# A nanobody against an Enterobacterales phage protein

The target, a phage protein or possibly one domain of it: MTPIQFIEKNVISELVKQGFDNTVARISADRAVDHYRRSASASAKGKMFDDCLCIAKAWAKKYQKNKVLM

The starting binder, a 125-residue nanobody: QVQLVESGGGSVQAGGSLRLSCAASGSTSSIHTVGWFRQAPGKEREGVAALFRKSRFTYYANSVKGRFTVSLDNAKNTVYLQMNSLKPEDTALYYCAATSDGGFLPFDVSQYDYWGQGTQVTVSA

Co-folded model of the target and the binder:
Amino acid sequence: MTPIQFIEKNVISELVKQGFDNTVARISADRAVDHYRRSASASAKGKMFDDCLCIAKAWAKKYQKNKVLM
Amino acid sequence: QVQLVESGGGSVQAGGSLRLSCAASGSTSSIHTVGWFRQAPGKEREGVAALFRKSRFTYYANSVKGRFTVSLDNAKNTVYLQMNSLKPEDTALYYCAATSDGGFLPFDVSQYDYWGQGTQVTVSA
């Protein structure tokens, strides 16, 4: 399983578990993948799954409140 | 530097429970991820459960989901693995491991900087 596959699967499922809509969770996980890719010039060892999850949750809160931003 | 010491292993009948402890000492505030691994004779070491300390996200191997629970006691710098409904196939040497340098794939052995000595779990039919 690659880091991007791990983000997609586990961020979506964790956000849904926390009560976010599935569509919100999916697009928020995309924002975490975007963050991962922007940092891809650094070694994968310097990246933390916790940062990706934190970013996705922040976006999910915004999207859940205002679906127009999606 | 971080030192990890496992305890709580032993022998139990199938269907029983055990609680493993992983006590951390040293520079423990820098630990990002704690993982539990196991190795049965003749098999490769495999990931069992992991906890990401910042988010408290937990991740489990499919073979233990619903039976095992990983938890953290920050006051004691100790991570626990509660193992319920134990099966003979859970018999293995159990290790805890930790990384202070970014943690991503929880079962990637190469990302863990610190390892305990292991504690034996034996489950009889």

The site was mostly helical. It combined the target's nonpolar P3, F6, I7, M48 and F49 with polar and charged residues such as N10, E14, K47 and D50. From CDR3, the starting binder set F104, L105 and P106 against the nonpolar patch. From CDR2, F52, F57 and Y59 supplied aromatic contacts while K54 and S55 engaged target D50, and in CDR1, H32 rested on target M48.

Residues are numbered sequentially along each chain, without an antibody numbering scheme, and all replacements were in the binder. The structures were computed rather than measured, so every effect on binding is a prediction.

## 1. K54S and L105M

Where K54S and L105M were made, the binder's predicted affinity climbed. S54 still touched target D50 but gave up lysine's backbone hydrogen bond to it and the salt bridge to target D51. M105 covered target P3 and F6, as leucine had. Elsewhere, binder H32 picked up target G46 and K47, binder F52 reached target F6, and binder F104 lost target C52. A better overall fit may have outweighed the lost polar bonds. Both replacements were carried forward.

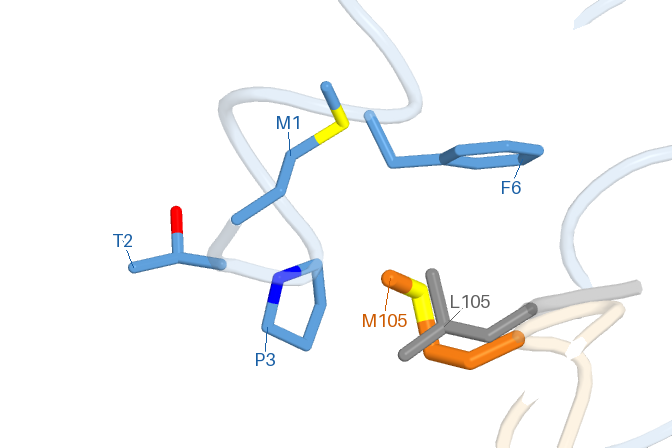
L105M beside target M1, T2, P3 and F6, with the old side chain gray, the new one orange and target residues blue. Each close-up shows one of several predicted models, with close polar atoms joined by dashes; the text follows the consensus of the predictions, so the two can differ.

## 2. H32A and M105Y

As a result of H32A and M105Y, much of the predicted affinity was lost. The small A32 only grazed target G46 and K47, where histidine had rested. Y105 kept target F6 but lost P3, perhaps because a rigid ring could not follow the surface as methionine did. Neither replacement was kept.

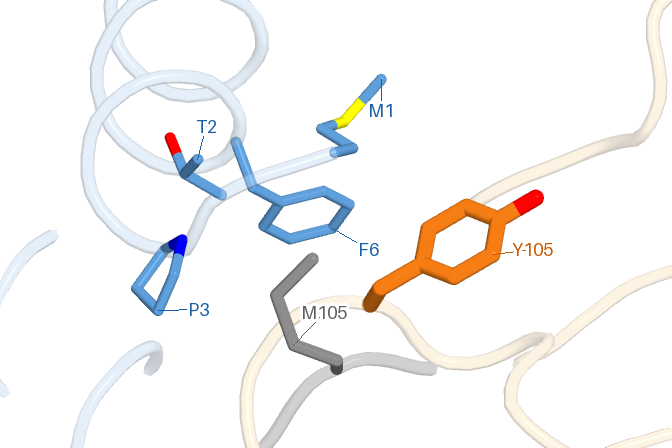
M105Y beside target M1, T2, P3 and F6.

## 3. H32E and F57Y

The H32E/F57Y mutant was expected to bind far less avidly than the best design so far. E32 kept target K47, lost G46 and brought its negative charge near target D50. Y57 added a hydrogen bond to target N10, but binder F104 lost target F6 and I7. Charge repulsion and looser nonpolar packing probably cost more than the new bond returned.

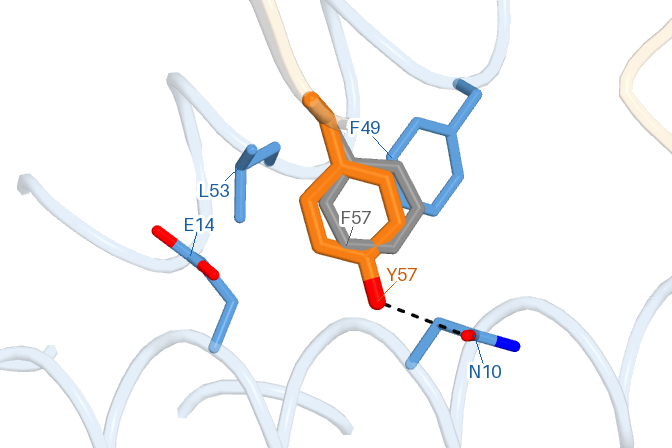
F57Y among target N10, E14, F49 and L53.

## 4. F52N and P106D

F52N and P106D rendered the modelled binder much less sticky toward the target. F52 had lain against target F6, F49 and D50, and P106 against F6. The variant could not be placed reliably, so its own contacts were unknown, but polar side chains would be poor partners for those target rings.

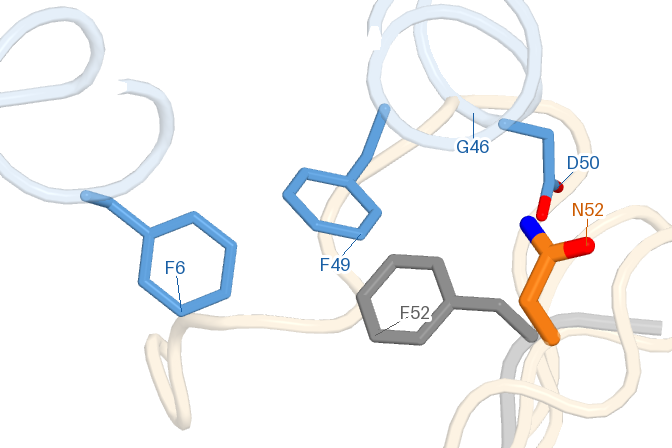
F52N laid onto the earlier pose, near target F6, G46, F49 and D50.

## 5. S100D and M105G

With S100D and M105G, the binder was predicted to bind far worse. S100 had only brushed target G46, whereas M105 had covered target P3 and F6. No dependable complex emerged. Glycine would remove that cover and could loosen CDR3, though the added charge may also have mattered.

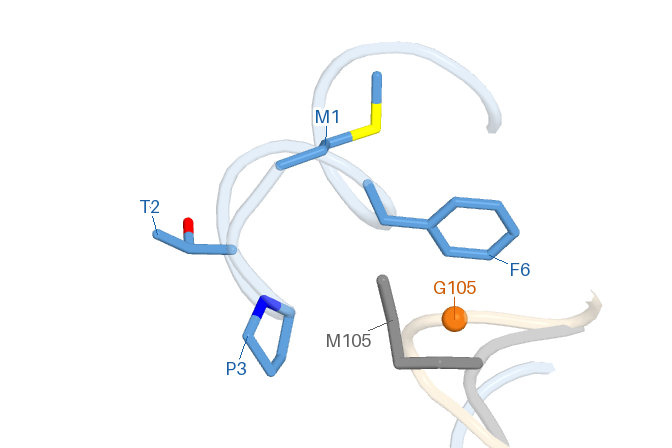
M105G laid onto the earlier pose, near target M1, T2, P3 and F6.

## 6. S55R and F104Y

Predicted affinity for the S55R/F104Y variant went down sharply, and its position on the target was uncertain. S55 had hydrogen-bonded to target D50, in a geometry that the long arginine would struggle to reproduce. F104 had nestled among target P3, F6, I7, Y36, M48 and F49, where a hydroxyl might be buried without a partner.

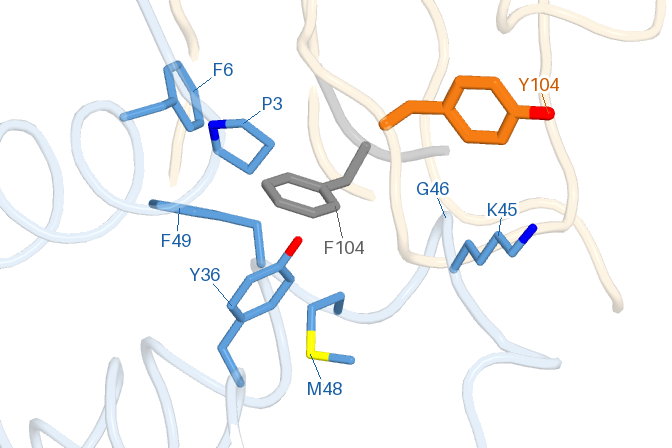
F104Y laid onto the earlier pose, among target P3, F6, Y36, M48 and F49.

## 7. S100N and F104Y

Where S100N and F104Y were made, predicted affinity fell steeply, with no trustworthy binding mode. The replacement accompanying F104Y was this time a mild one, at a position that only skimmed target G46. That strengthened the suspicion that the pocket around binder F104 disfavored a hydroxyl, without isolating the effect.

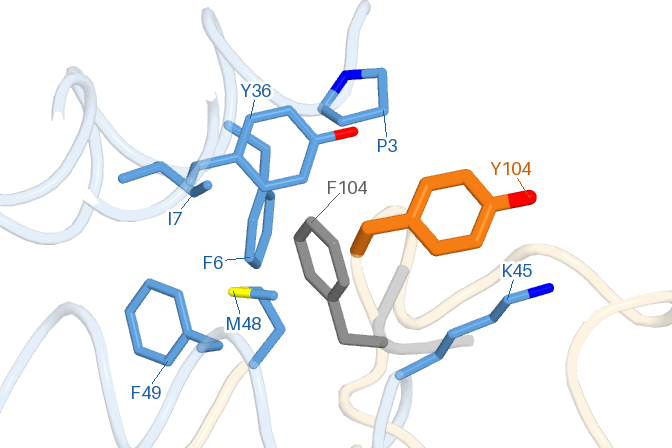
F104Y laid onto the earlier pose, among target P3, F6, I7, Y36, M48 and F49.

## 8. R53Q and G102V

R53Q and G102V brought a large loss of predicted affinity, and the complex was left unresolved. R53 had been marginal to target D50, and G102 to target K45, so the contacts did not explain the result. Possibly CDR3 needed glycine's backbone freedom, or arginine's charge helped near the aspartate.

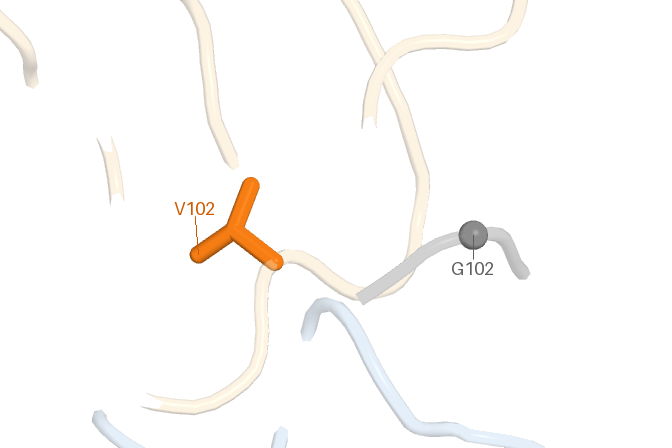
G102V laid onto the earlier pose, with no target residue close enough to be drawn.

## 9. G103R and F104L

The G103R/F104L mutant was expected to bind far more weakly than the best design so far. G103 had lightly touched target K45 and G46, and arginine put a positive charge next to that lysine. L104 stayed in the pocket but lost target F6, while binder M105 lost target P3. Repulsion and an underfilled pocket were both plausible causes.

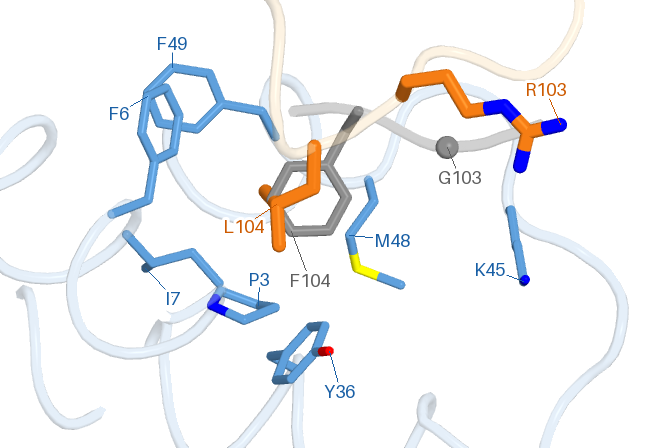
F104L and G103R near target P3, F6, I7, Y36, K45, M48 and F49.

## 10. T33N and F57Y

T33N and F57Y left the binder with a much weaker predicted hold and no reliable placement. T33 had been at the fringe of target G46, while F57 had lain across target N10, E14 and F49. Tyrosine had now appeared at 57 in two poorer designs, although design 3 showed that it could fit, and the old contacts offered no clear cause.

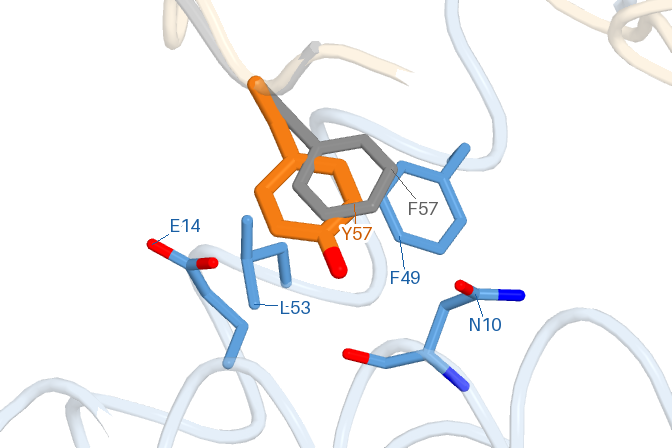
F57Y laid onto the earlier pose, near target N10, E14, F49 and L53.

## 11. D101Y and M105Y

With D101Y and M105Y, modelled binding became far worse, and no convincing complex formed. D101 had made no consistent contact with the target, so any effect there was probably indirect, through loop shape or charge. Y105 may again have covered target P3 less well than methionine, as in design 2.

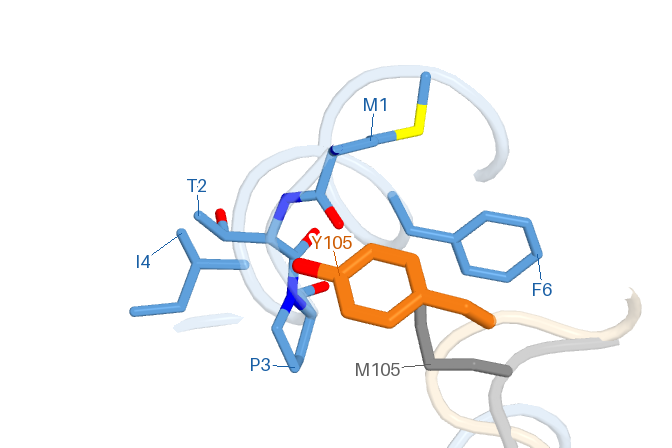
M105Y laid onto the earlier pose, near target M1, P3, I4 and F6.

## 12. D101K and P106R

Predicted affinity for the D101K/P106R variant dropped a long way, leaving its orientation in doubt. P106R removed a rigid, nonpolar neighbor of target F6, and D101K reversed a charge that had no regular target partner. The more positive CDR3 may also have been unwelcome near target K45 and K47.

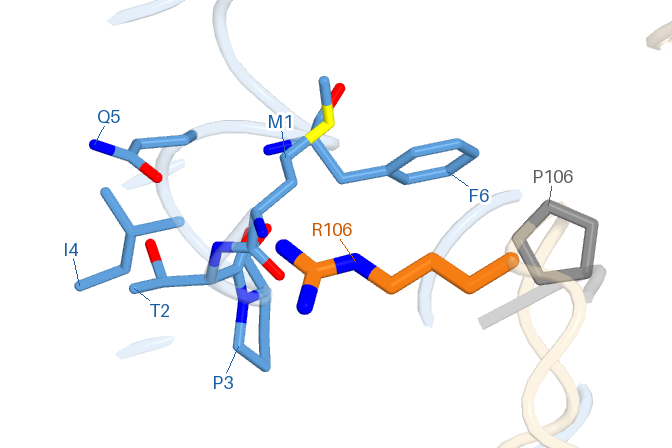
P106R laid onto the earlier pose, near target P3, I4, Q5 and F6.

## 13. S54G and Y59F

Where S54G and Y59F were made, predicted affinity fell heavily, and the binder could not be located with any certainty. S54 had touched target D50, and Y59 had leaned on target F6 and N10. These small deletions were hard to reconcile with so large an effect, though glycine may have made CDR2 too flexible.

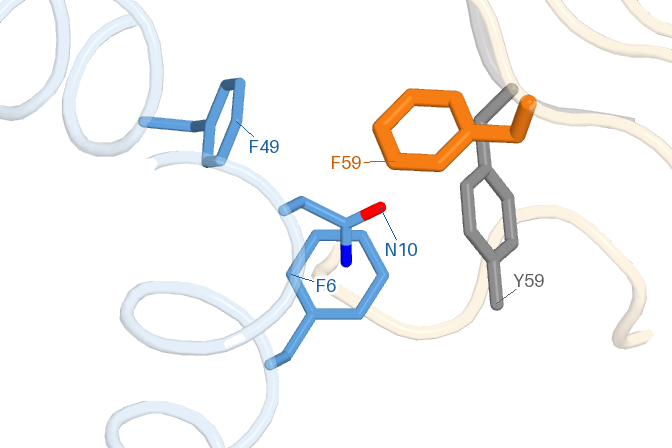
Y59F beside target F6, N10 and F49.

## 14. H32L and F57L

As a result of H32L and F57L, predicted affinity was largely lost, along with a well-defined complex. H32 had met target G46 and K47, and F57 had spanned target N10, E14 and F49. Branched leucine may have fitted poorly in place of either flat ring.

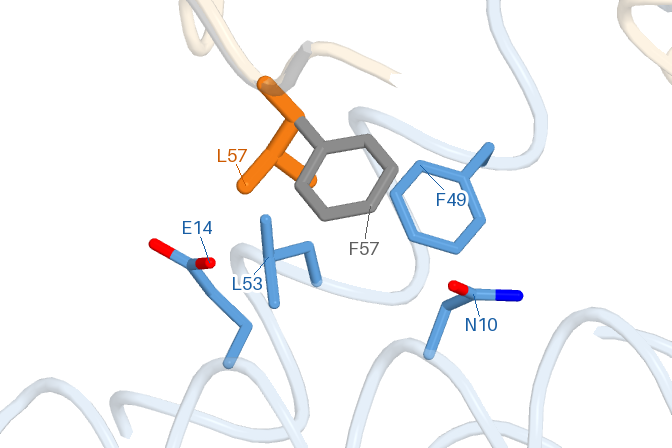
F57L laid onto the earlier pose, near target N10, E14, F49 and L53.

## 15. H32A and S54D

The H32A/S54D mutant was expected to bind more avidly than the best design so far. A32 sat against target G46 and K47, as histidine had. D54 kept the contact with target D50 and reached target K47, forming a salt bridge that may have outweighed the repulsion from D50. H32A had also been in design 2, so its presence alone did not decide the outcome, and suspicion there shifted toward M105Y. Both replacements were carried forward.

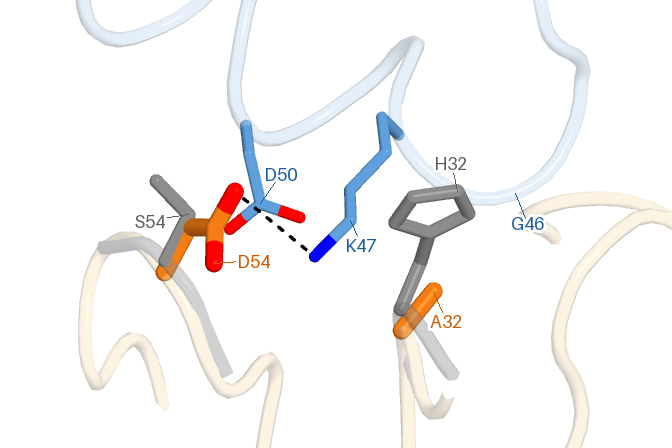
H32A and S54D beside target G46, K47 and D50.

## 16. A32M and F52M

A32M and F52M made the modelled binder far less sticky, with no settled position on the target. Methionine may have crowded target G46 and K47, where alanine had fitted. At 52 it kept the nonpolar character but lacked the ring that had met target F6, F49 and D50.

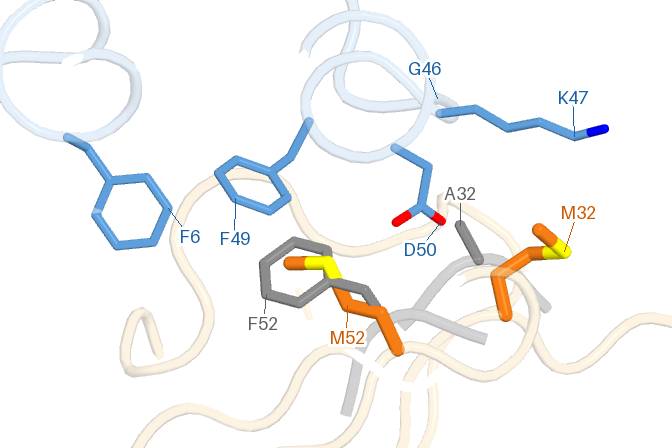
F52M and A32M near target F6, G46, K47, F49 and D50.

## 17. D54Y and F104R

With D54Y and F104R, the binder was predicted to bind much worse, and its placement was unreliable. Tyrosine could not keep the salt bridge to target K47. Arginine would carry a charge into the nonpolar pocket around target F6, I7, M48 and F49, probably the heavier penalty.

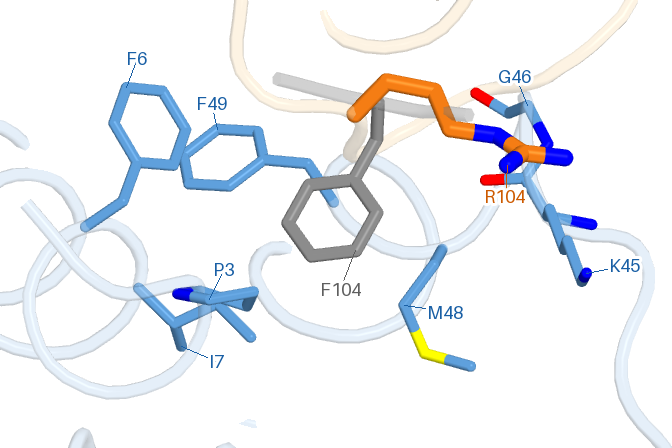
F104R laid onto the earlier pose, among target P3, F6, I7, M48 and F49.

## 18. M105V and P106Y

Predicted affinity for the M105V/P106Y variant went down greatly, without a credible complex. Valine may have been too short to cover target P3 and F6 as methionine had. Tyrosine added bulk where proline had met target F6, and removed a backbone restraint.

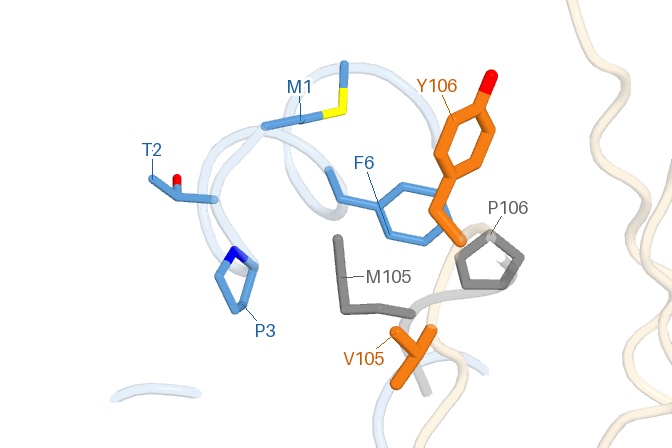
P106Y and M105V laid onto the earlier pose, near target M1, T2, P3 and F6.

## 19. D54Q and G103N

Where D54Q and G103N were made, predicted affinity sank considerably. Q54 still touched target D50 but lost K47 and the salt bridge. N103 made no lasting contact where glycine had brushed target K45 and G46, and binder M105 shifted from target P3 to M1. Serine had served at 54 without a salt bridge, so a distorted CDR3 may have contributed.

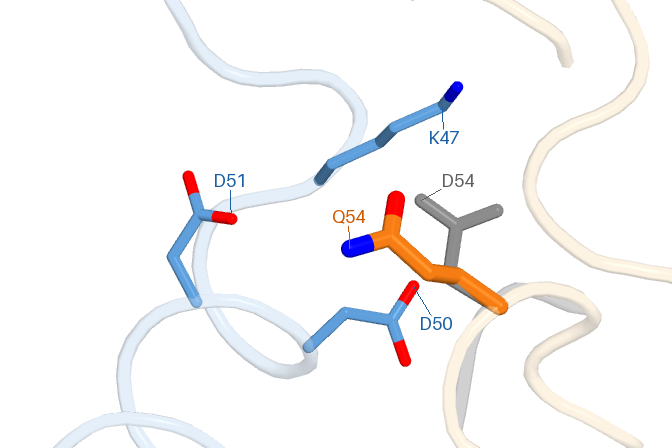
D54Q beside target K47, D50 and D51.

## What this target wants from a binder

The best design overall was design 15, which differed from the start by H32A, K54D and L105M. Its interface was modelled with confidence, and its predicted binding was far better than the starting binder's.

Its sequence: QVQLVESGGGSVQAGGSLRLSCAASGSTSSIATVGWFRQAPGKEREGVAALFRDSRFTYYANSVKGRFTVSLDNAKNTVYLQMNSLKPEDTALYYCAATSDGGFMPFDVSQYDYWGQGTQVTVSA

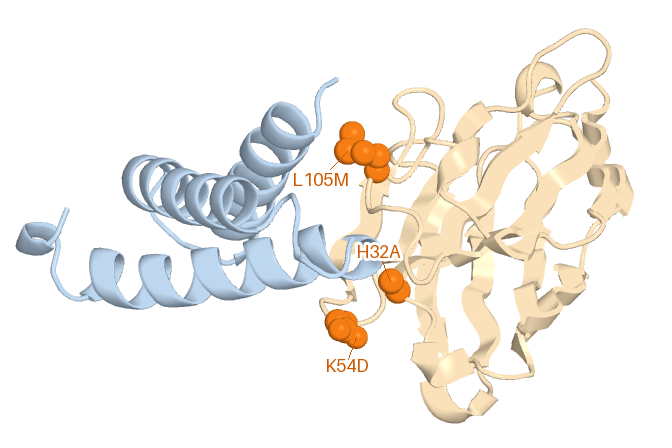
The whole final complex, with the target pale blue, the binder pale orange and side chains that differ from the start as orange spheres.

Because replacements always came in pairs, the preference at any one position remained an inference. The predictions favored a nonpolar core in CDR3: phenylalanine at 104, among target P3, F6, I7, Y36, M48 and F49, with a flexible methionine at 105 over P3 and F6 and proline at 106 against F6. In CDR2 they favored keeping F52, F57 and Y59, whose rings lined the target surface around F6, N10, E14 and F49.

At the polar edge, they favored S55 hydrogen-bonded to target D50, and a short aspartate at 54 reaching target K47, paired with a small alanine at 32 against target G46 and K47.

The predictions argued against putting polar or charged groups into the core, shrinking its side chains, or replacing the glycines at 102 and 103. Positive charge near target K45 also looked unfavorable, as did negative charge near D50 without a compensating salt bridge. Even residues with little target contact were not safe to change, possibly because they held the loops in shape.